The binder covered a mostly helical face of its target, a PIN domain-containing protein from the Microgenomates group, where hydrophobic side chains lay among polar and charged ones. The starting design was a 63-residue minibinder that reached this face with its second, third and fourth helices and nearby loops.

Target sequence: MQKFLVDTNVWIDFLNKRENAIDLINKLTQTGEVFSSILTIIELRAGWTDEKSRHFLPIFYAQTKIIDISIEIAELAGRFLQVYKTKGISLSTVDTIIGSTAIMENCQLVTGNKKDFPMPEIKLYEIEE

Starting binder: SRFRELLSRLEAAQDVLADDKMLAVAVRSLLINAKKGATESRIEAFFDSPIVQKKLAEVEKNQ

The two are predicted to dock like this:
């Protein structure tokens, strides 16, 4: 069974009722299991008032299972940050943890921002145009 | 039981919420996860959310 780790920007589009994101999430749910990093909860909550959070968090939790940051995920993310820094590439800590979660949990990463995930170890889901 | 009641309500919601594509996908996801042992608290939170409550009230008014 396929496993999908969905990035925060896709969830934002879904919850804003963008048709392409709704179609995408529907397809993923029918094809396999949908997961999100626990960091996505932080990112969504940070962008919302208390009122918006009450409206949307239950819908978000309805769509996805949540993956915690394990010690192994944290160590892998730290290694990526260090290795890419020696190459002159400054990765986002949040994106690197999300990418490391996808690797450690054997998920395809679903994101609209593929350029933020240059690590070849990450399996990127191919969103159809 | 409480879980069976929530599951029955969720099954009925497939038709009632069909006009809102986002909510329809959420109902489908909850049904799939319930068959795999999803917690009843997620189903409760879905129905208690203001966006779902508003949509359910809207549908009742139009019937």
């Amino acid at each position: 069974m396929q496993k999908f780790l969905v990035d925060t920007n896709v969830w934002i589009d879904f919850l804003n009722k963008r048709e392409n994101a709704i179609d995408l999430i529907n397809k993923l749910t029918q094809t396999g299991e949908v997961f999100s990093s626990i960091l996505t909860i932080i990112e969504l909550r940070a962008g919302w008032t208390d009122e918006k959070s009450r409206h949307f968090l239950p819908i978000f939790y309805a769509q996805t299972k949540i993956i915690d940051i394990s010690i192994e995920i944290a160590e892998l993310a730290g290694r990526f940050l260090q290795v890419y820094k020696t190459k002159g590439i400054s990765l986002s800590t949040v994106d690197t943890i999300i990418g490391s979660t996808a690797i450690m949990e054997n998920c395809q990463l679903v994101t609209g921002n593929k350029k933020d995930f240059p690590m070849p170890e990450i399996k990127l889901y191919e969103i159809e145009e | 039981s409480r879980f069976r009641e929530l599951l029955s309500r969720l099954e009925a919601a497939q038709d009632v919420l069909a006009d809102d594509k986002m909510l329809a996908v959420a109902v489908r996801s909850l049904l799939i996860n319930a068959k795999k042992g999803a917690t009843e608290s997620r189903i409760e939170a879905f129905f208690d959310s203001p966006i779902v409550q508003k949509k359910l009230a809207e549908v009742e008014k139009n019937q």

Every structure and binding outcome here came from computation, and none from experiment. Each mutant was made by editing the incumbent, the best binder up to that point, and was compared with it.

## Mutant 1: L23E+R28N+P50A

In the starting binder, Leu23 lay against the target's Ile59, Arg28 hydrogen-bonded to its Asn26, and Pro50 rested on its Arg54 and His55. As a result of L23E+R28N+P50A, much predicted affinity was lost, and the starting design stayed.

No reliable bound arrangement emerged. A carboxylate beside a hydrophobic residue was a plausible cost, but the shorter reach of asparagine or the loss of proline's ring could also have mattered.

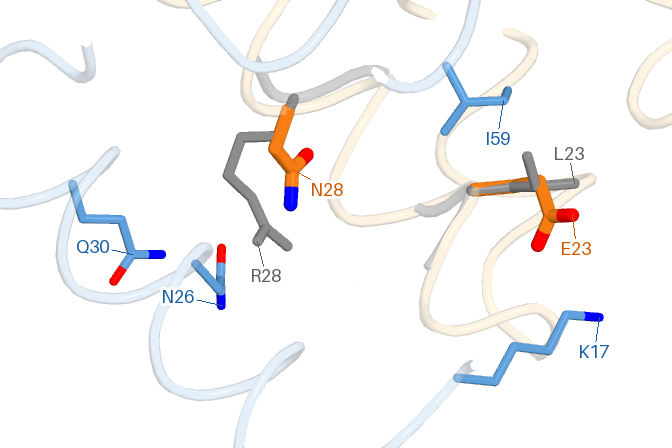
R28N and L23E near the target's Lys17, Asn26, Gln30 and Ile59, with old side chains gray, new ones orange and target residues blue. Throughout, dashed lines are the polar contacts of just the one model drawn; the discussion ignores those that don't recur across predictions.

## Mutant 2: V25S+S29A+R42K

The binder's Val25 touched the target's Phe14 and Asn26, Ser29 hydrogen-bonded to its Gln63, and Arg42 bonded to the backbone of its Tyr61 and Thr64. Predicted affinity following V25S+S29A+R42K turned out higher, making this the incumbent.

Ser25 still met Phe14 and now hydrogen-bonded to Asn26 and Gln63, while Ala29 simply leaned on Gln63. Lys42 kept the backbone bonds and added packing against Tyr61. A hydroxyl may have suited the neighboring amides better than valine did, though no edit was tested alone.

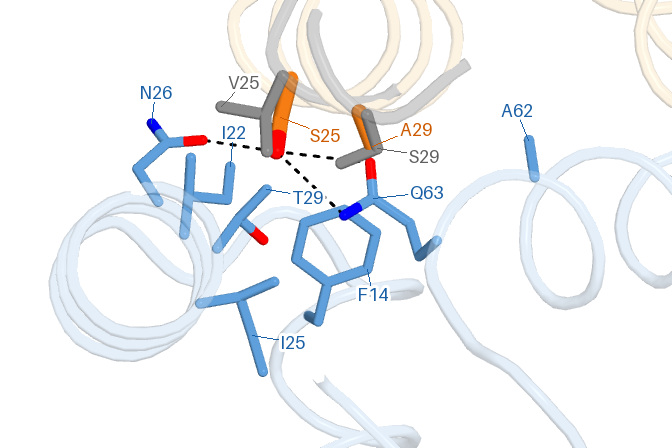
V25S and S29A among the target's Phe14, Ile22, Ile25, Asn26, Thr29, Ala62 and Gln63.

## Mutant 3: L30F+S49R+I51G

The binder's Leu30 sat on the target's Ala62, Ser49 on its Pro58, and Ile51 across its His55, Phe56 and Ile59. Swapping in L30F+S49R+I51G left a far weaker predicted binder, which was discarded.

The complex could not be modelled with confidence. Glycine removed a packing side chain and may have loosened helix 4, while phenylalanine and arginine may have crowded their sites.

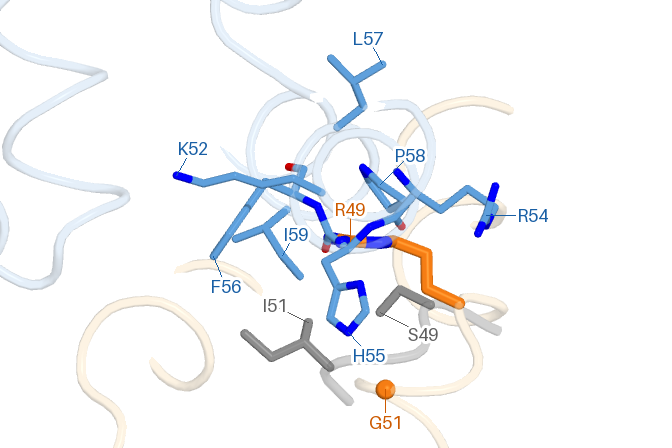
S49R and I51G, laid onto the earlier design's pose, beside the target's Arg54, His55, Phe56, Pro58 and Ile59.

## Mutant 4: K21M+L30Y+V52L

The binder's Lys21 formed a salt bridge with the target's Glu19 and touched its Ile22. Leu30 met the target's Ala62, and Val52 grazed its Ile59. In the K21M+L30Y+V52L mutant, the modelled bond with the target was far weaker than in the incumbent, which stood.

Met21 touched Glu19 and Ile22 without a salt bridge, Tyr30 stayed on Ala62, and Leu52 made no lasting contact. The binder's Phe46 gained Ala62, but Met22 lost the target's Ile59 and Lys42 lost its Tyr61. These scattered changes suggested a shifted fit, perhaps caused by the bulky ring at 30.

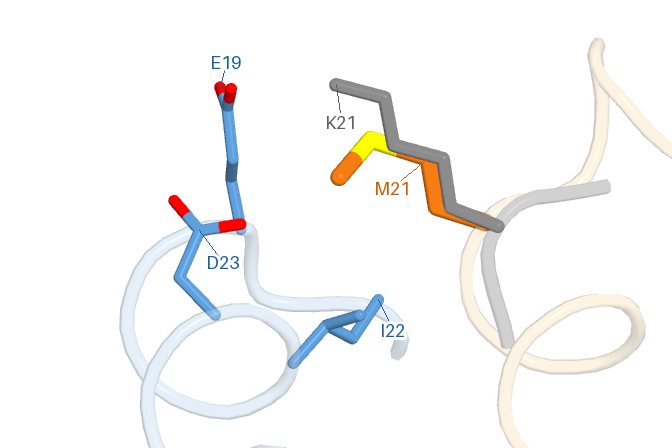
K21M beside the target's Glu19, Ile22 and Asp23.

## Mutant 5: A26H+I51L

The binder's Ala26 was tucked against the target's Gln63, and Ile51 covered its His55, Phe56 and Ile59. With A26H+I51L applied, predicted binding was sharply reduced, and neither edit was kept.

There was no dependable pose to inspect. Leucine preserved size and hydrophobicity, so suspicion fell more on fitting a histidine ring where a methyl group had been.

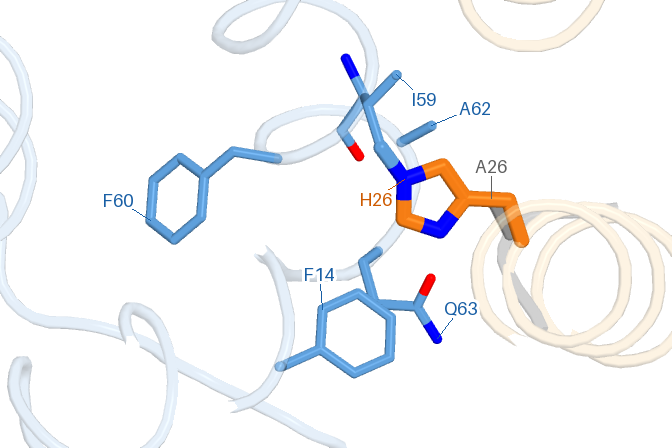
A26H near the target's Phe14, Ile59, Phe60, Ala62 and Gln63.

## Mutant 6: M22Q+S25I+F46E

The binder's Met22 nestled among the target's Phe14, Leu15, Lys17 and Ile59. Ser25 touched the target's Phe14 and bonded to its Asn26 and Gln63, while Phe46 lay on its Ile59. As a result of M22Q+S25I+F46E, predicted affinity fell steeply, and the incumbent remained.

The binder found no convincing placement. Polar groups at 22 and 46 probably suited the hydrophobic patch poorly, and isoleucine could not supply serine's side-chain hydrogen bonds.

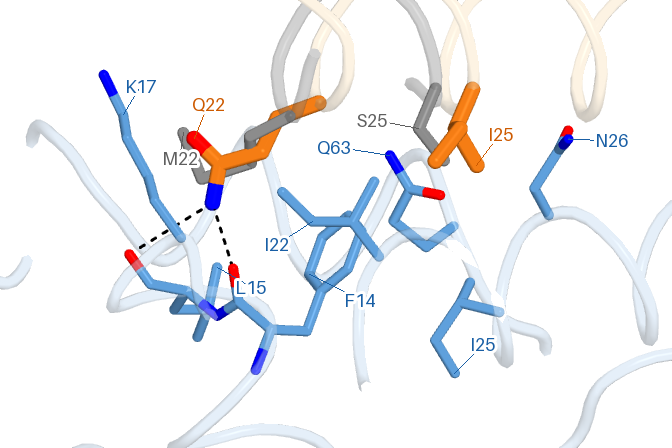
M22Q and S25I among the target's Phe14, Leu15, Lys17, Ile22, Ile25, Asn26 and Gln63.

## Mutant 7: N33Q+S41D

The binder's Asn33 only brushed the target's Lys65, and Ser41 had no stable partner on the target. Computed affinity following N33Q+S41D came out higher, and both edits were carried forward.

Gln33 hydrogen-bonded to the backbone of the target's Ala62, presumably because an extra methylene brought its amide within reach. Asp41 stayed clear of the target, although an indirect contribution could not be excluded.

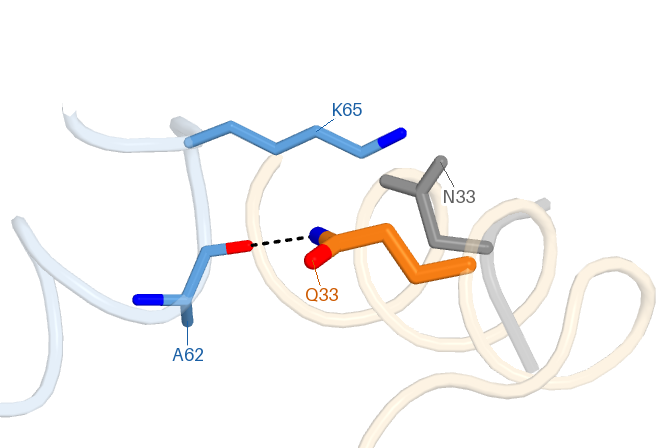
N33Q beside the target's Ala62 and Lys65.

## Mutant 8: K21P

The binder's Lys21 paired with the target's Glu19 and lay against its Ile22. Swapping in K21P left an about equally good predicted binder, so the incumbent was retained.

Pro21 kept the Ile22 contact, and the binder's Met22 picked up the target's Phe56. The salt bridge thus seemed dispensable, which made its loss an unlikely sole cause of the drop in mutant 4.

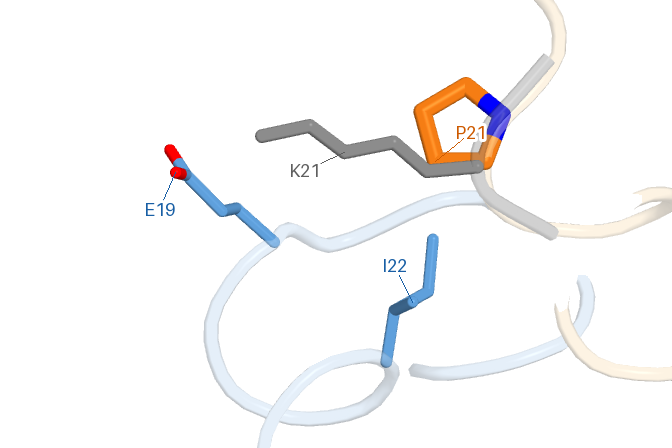
K21P next to the target's Glu19 and Ile22.

## Mutant 9: K42R+I51M+V52G

The binder's Lys42 bonded to the backbone of the target's Tyr61 and Thr64 and lay along Tyr61. Ile51 covered the target's His55, Phe56 and Ile59, the last of which Val52 skimmed. In the K42R+I51M+V52G mutant, predicted binding was much weaker than in the incumbent, and the edits were dropped.

No trustworthy complex was obtained. Arginine had already served at 42 in the starting design, so the helix 4 edits, especially the helix-destabilizing glycine, were likelier causes.

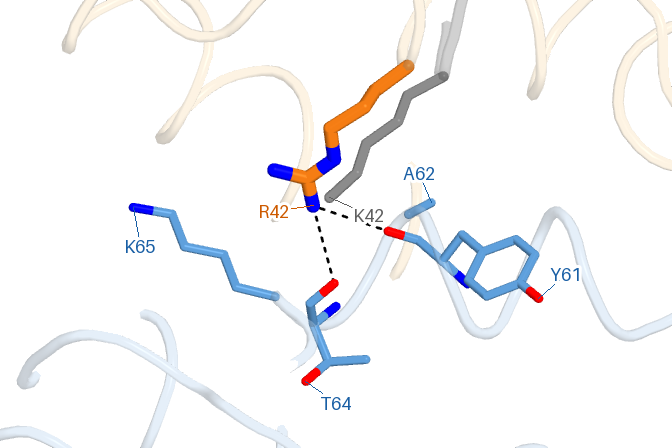
K42R near the target's Tyr61, Ala62, Thr64 and Lys65.

## Mutant 10: Q14E

Gln14, in the binder's first helix, had no persistent contact with the target. With Q14E applied, binding was presumably maintained, as computed, and the incumbent stayed.

Glu14 also lay off the interface. The binder's Arg28 lost its hydrogen bond to the target's Asn26, suggesting that this bond mattered little.

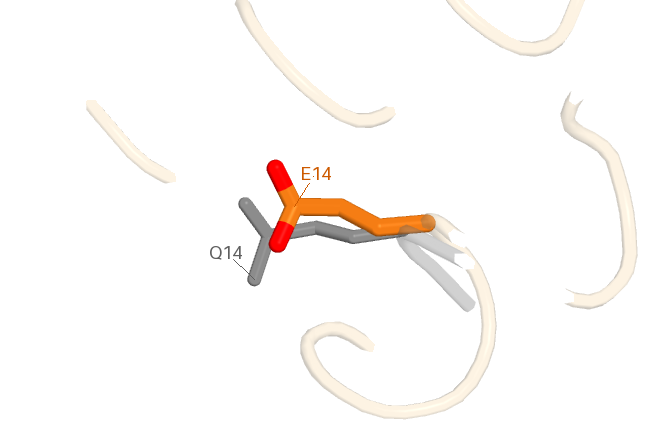
Q14E, with no target residue near enough to draw.

## Mutant 11: K42L+V52A

The binder's Lys42 held the backbone of the target's Tyr61 and Thr64 and rested against Tyr61, while Val52 lightly touched its Ile59. As a result of K42L+V52A, predicted affinity was lost, and the mutant was set aside.

Leu42 still leaned on Tyr61, but its side chain could donate no hydrogen bonds, a likely reason for the decline. Ala52 fell out of contact and the binder's Ala26 no longer pressed on the target's Gln63, so position 42 may not have acted alone.

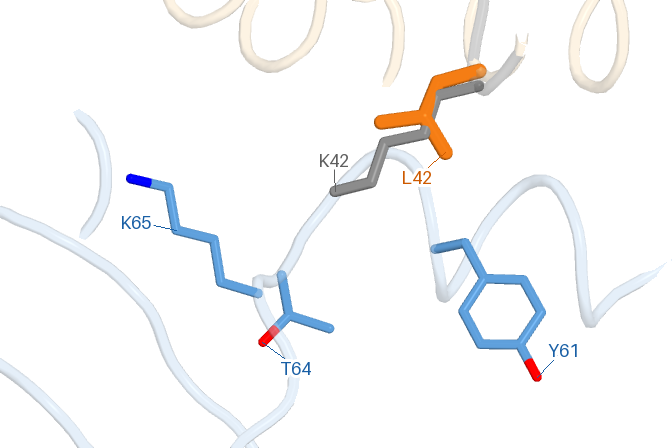
K42L beside the target's Tyr61, Thr64 and Lys65.

## Mutant 12: F3Q

Phe3, near the binder's N-terminus, did not regularly touch the target. Predicted affinity following F3Q turned out higher, and this mutant became the incumbent.

Gln3 made no contact either, and the binder's Ile32 lost its packing on the target's Thr29. The gain belonged to this edit, but the contacts did not explain it.

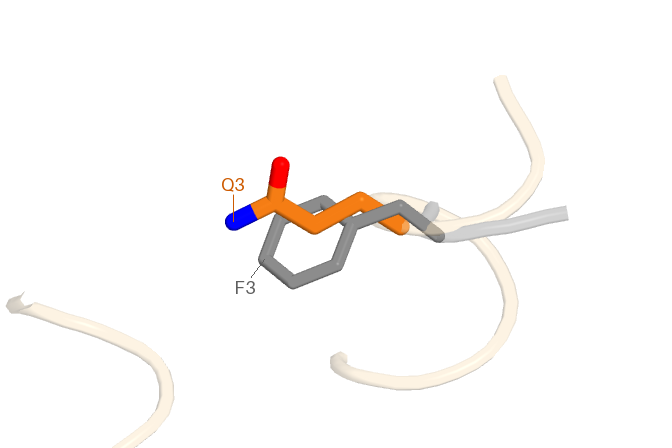
F3Q, too far from the target for any of its residues to appear.

## Mutant 13: A12V

Ala12 in the binder's first helix had no lasting target partner. Swapping in A12V left predicted binding about as strong, and the edit was not adopted.

Val12 likewise stayed off the interface, where its added bulk apparently mattered little.

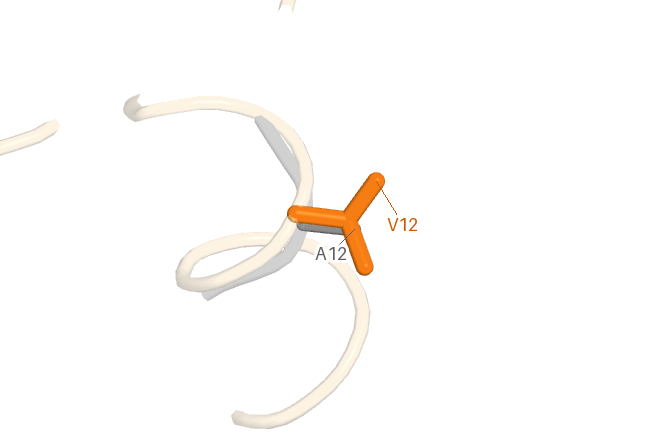
A12V, with no target residue within drawing range.

## Mutant 14: E5D+I51E+K61R

The binder's Ile51 lay over the target's His55, Phe56 and Ile59, whereas Glu5 and Lys61 had no regular target contacts. In the E5D+I51E+K61R mutant, the modelled bond was about as strong as in the incumbent, which kept its place.

Glu51 preserved the packing and hydrogen-bonded to His55, while Asp5 and Arg61 remained uninvolved. The binder's Phe46 gained the target's Ala62, and Ala26 lost its packing on the target's Gln63. Glutamate's methylenes probably stood in for isoleucine while its tip found a polar partner.

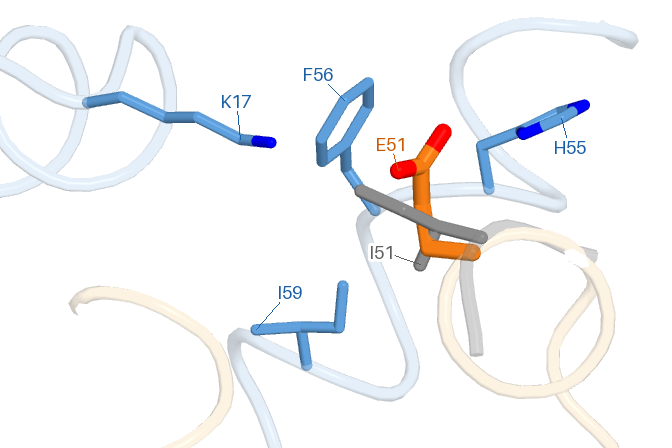
I51E among the target's Lys17, His55, Phe56 and Ile59.

## Mutant 15: A12V+T39V+L56I

None of the binder's Ala12, Thr39 and Leu56 steadily touched the target. With A12V+T39V+L56I applied, predicted binding was enhanced, and all were carried forward.

The new side chains made no target contacts to account for this. Since A12V alone had been neutral, the other edits or the combination were presumably responsible, perhaps through the binder's own fold.

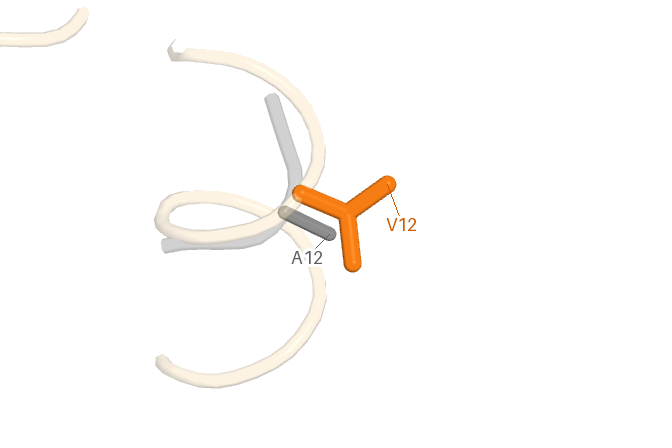
A12V, with no part of the target close enough to show.

## Mutant 16: I51E+Q53K+K54E

The binder's Ile51 still covered the target's His55, Phe56 and Ile59, and Gln53 and Lys54 lacked stable target partners. As a result of I51E+Q53K+K54E, predicted affinity was neither appreciably gained nor lost, and the incumbent held.

Glu51 kept the packing and formed a salt bridge with the target's Lys17. Glu54 grazed His55, Lys53 remained free, and the binder's Met22 reached Phe56. The bridge may only have repaid the cost of partly burying a charge.

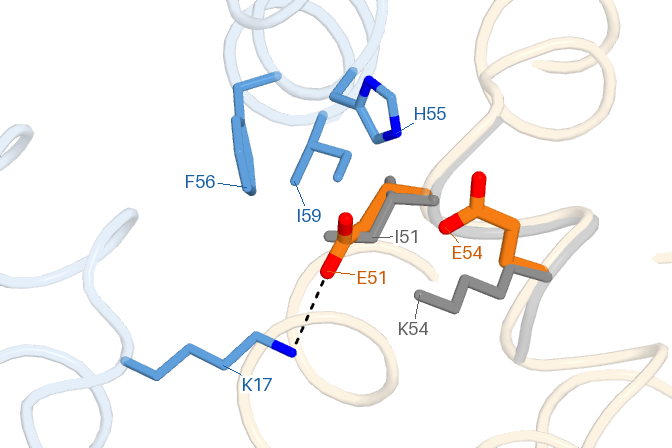
I51E and K54E near the target's Lys17, His55, Phe56 and Ile59.

## Mutant 17: I51E+V59A+K61R

The binder's Val59 and Lys61 stood clear of the target, while Ile51 rested on its His55, Phe56 and Ile59. Computed affinity following I51E+V59A+K61R was essentially unchanged, so these edits were not kept.

Glu51 again retained the packing and paired with the target's Lys17, and Ala59 and Arg61 made no contact. The binder's Met22 gained the target's Phe56 and Ser49 bonded to the backbone of its His55, but the binder's Lys55 came near Lys17. That repulsion may have offset the additions.

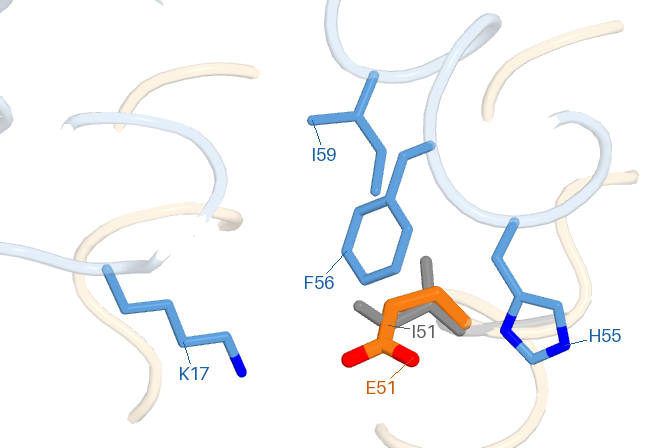
I51E with the target's Lys17, His55, Phe56 and Ile59.

## The best design and what the target wanted

The best design was mutant 15, carrying F3Q+A12V+V25S+S29A+N33Q+T39V+S41D+R42K+L56I. Its interface was modelled with confidence, and its predicted binding was far better than that of the start.

Final binder: SRQRELLSRLEVAQDVLADDKMLASAVRALLIQAKKGAVEDKIEAFFDSPIVQKKIAEVEKNQ

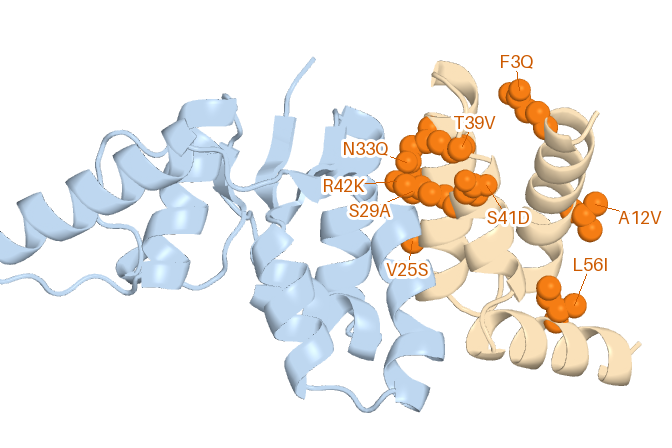
The whole final complex, with the target pale blue, the binder pale orange and side chains that differ from the start as orange spheres.

The predictions favored hydrophobic residues on the patch formed by the target's Phe14, Leu15 and Ile59, supplied by the binder's Met22, Leu23 and Phe46. Around the target's Asn26 and Gln63 they favored small side chains, namely a hydrogen-bonding serine at binder position 25 and alanines at 26 and 29. Toward the target's Tyr61, Ala62 and Thr64 they favored leucine at 30 and long donors that could reach the backbone, glutamine at 33 and lysine at 42. Binder position 51 accepted isoleucine or glutamate across the target's His55, Phe56 and Ile59, and the salt bridge from position 21 appeared optional.

The predictions argued against polar residues at binder positions 22, 23 and 46, aromatic rings at 26 and 30, a side chain unable to hydrogen-bond at 42, and glycine at 51 or 52. Each warning came from mutants with several edits, so it was an inference about the individual position.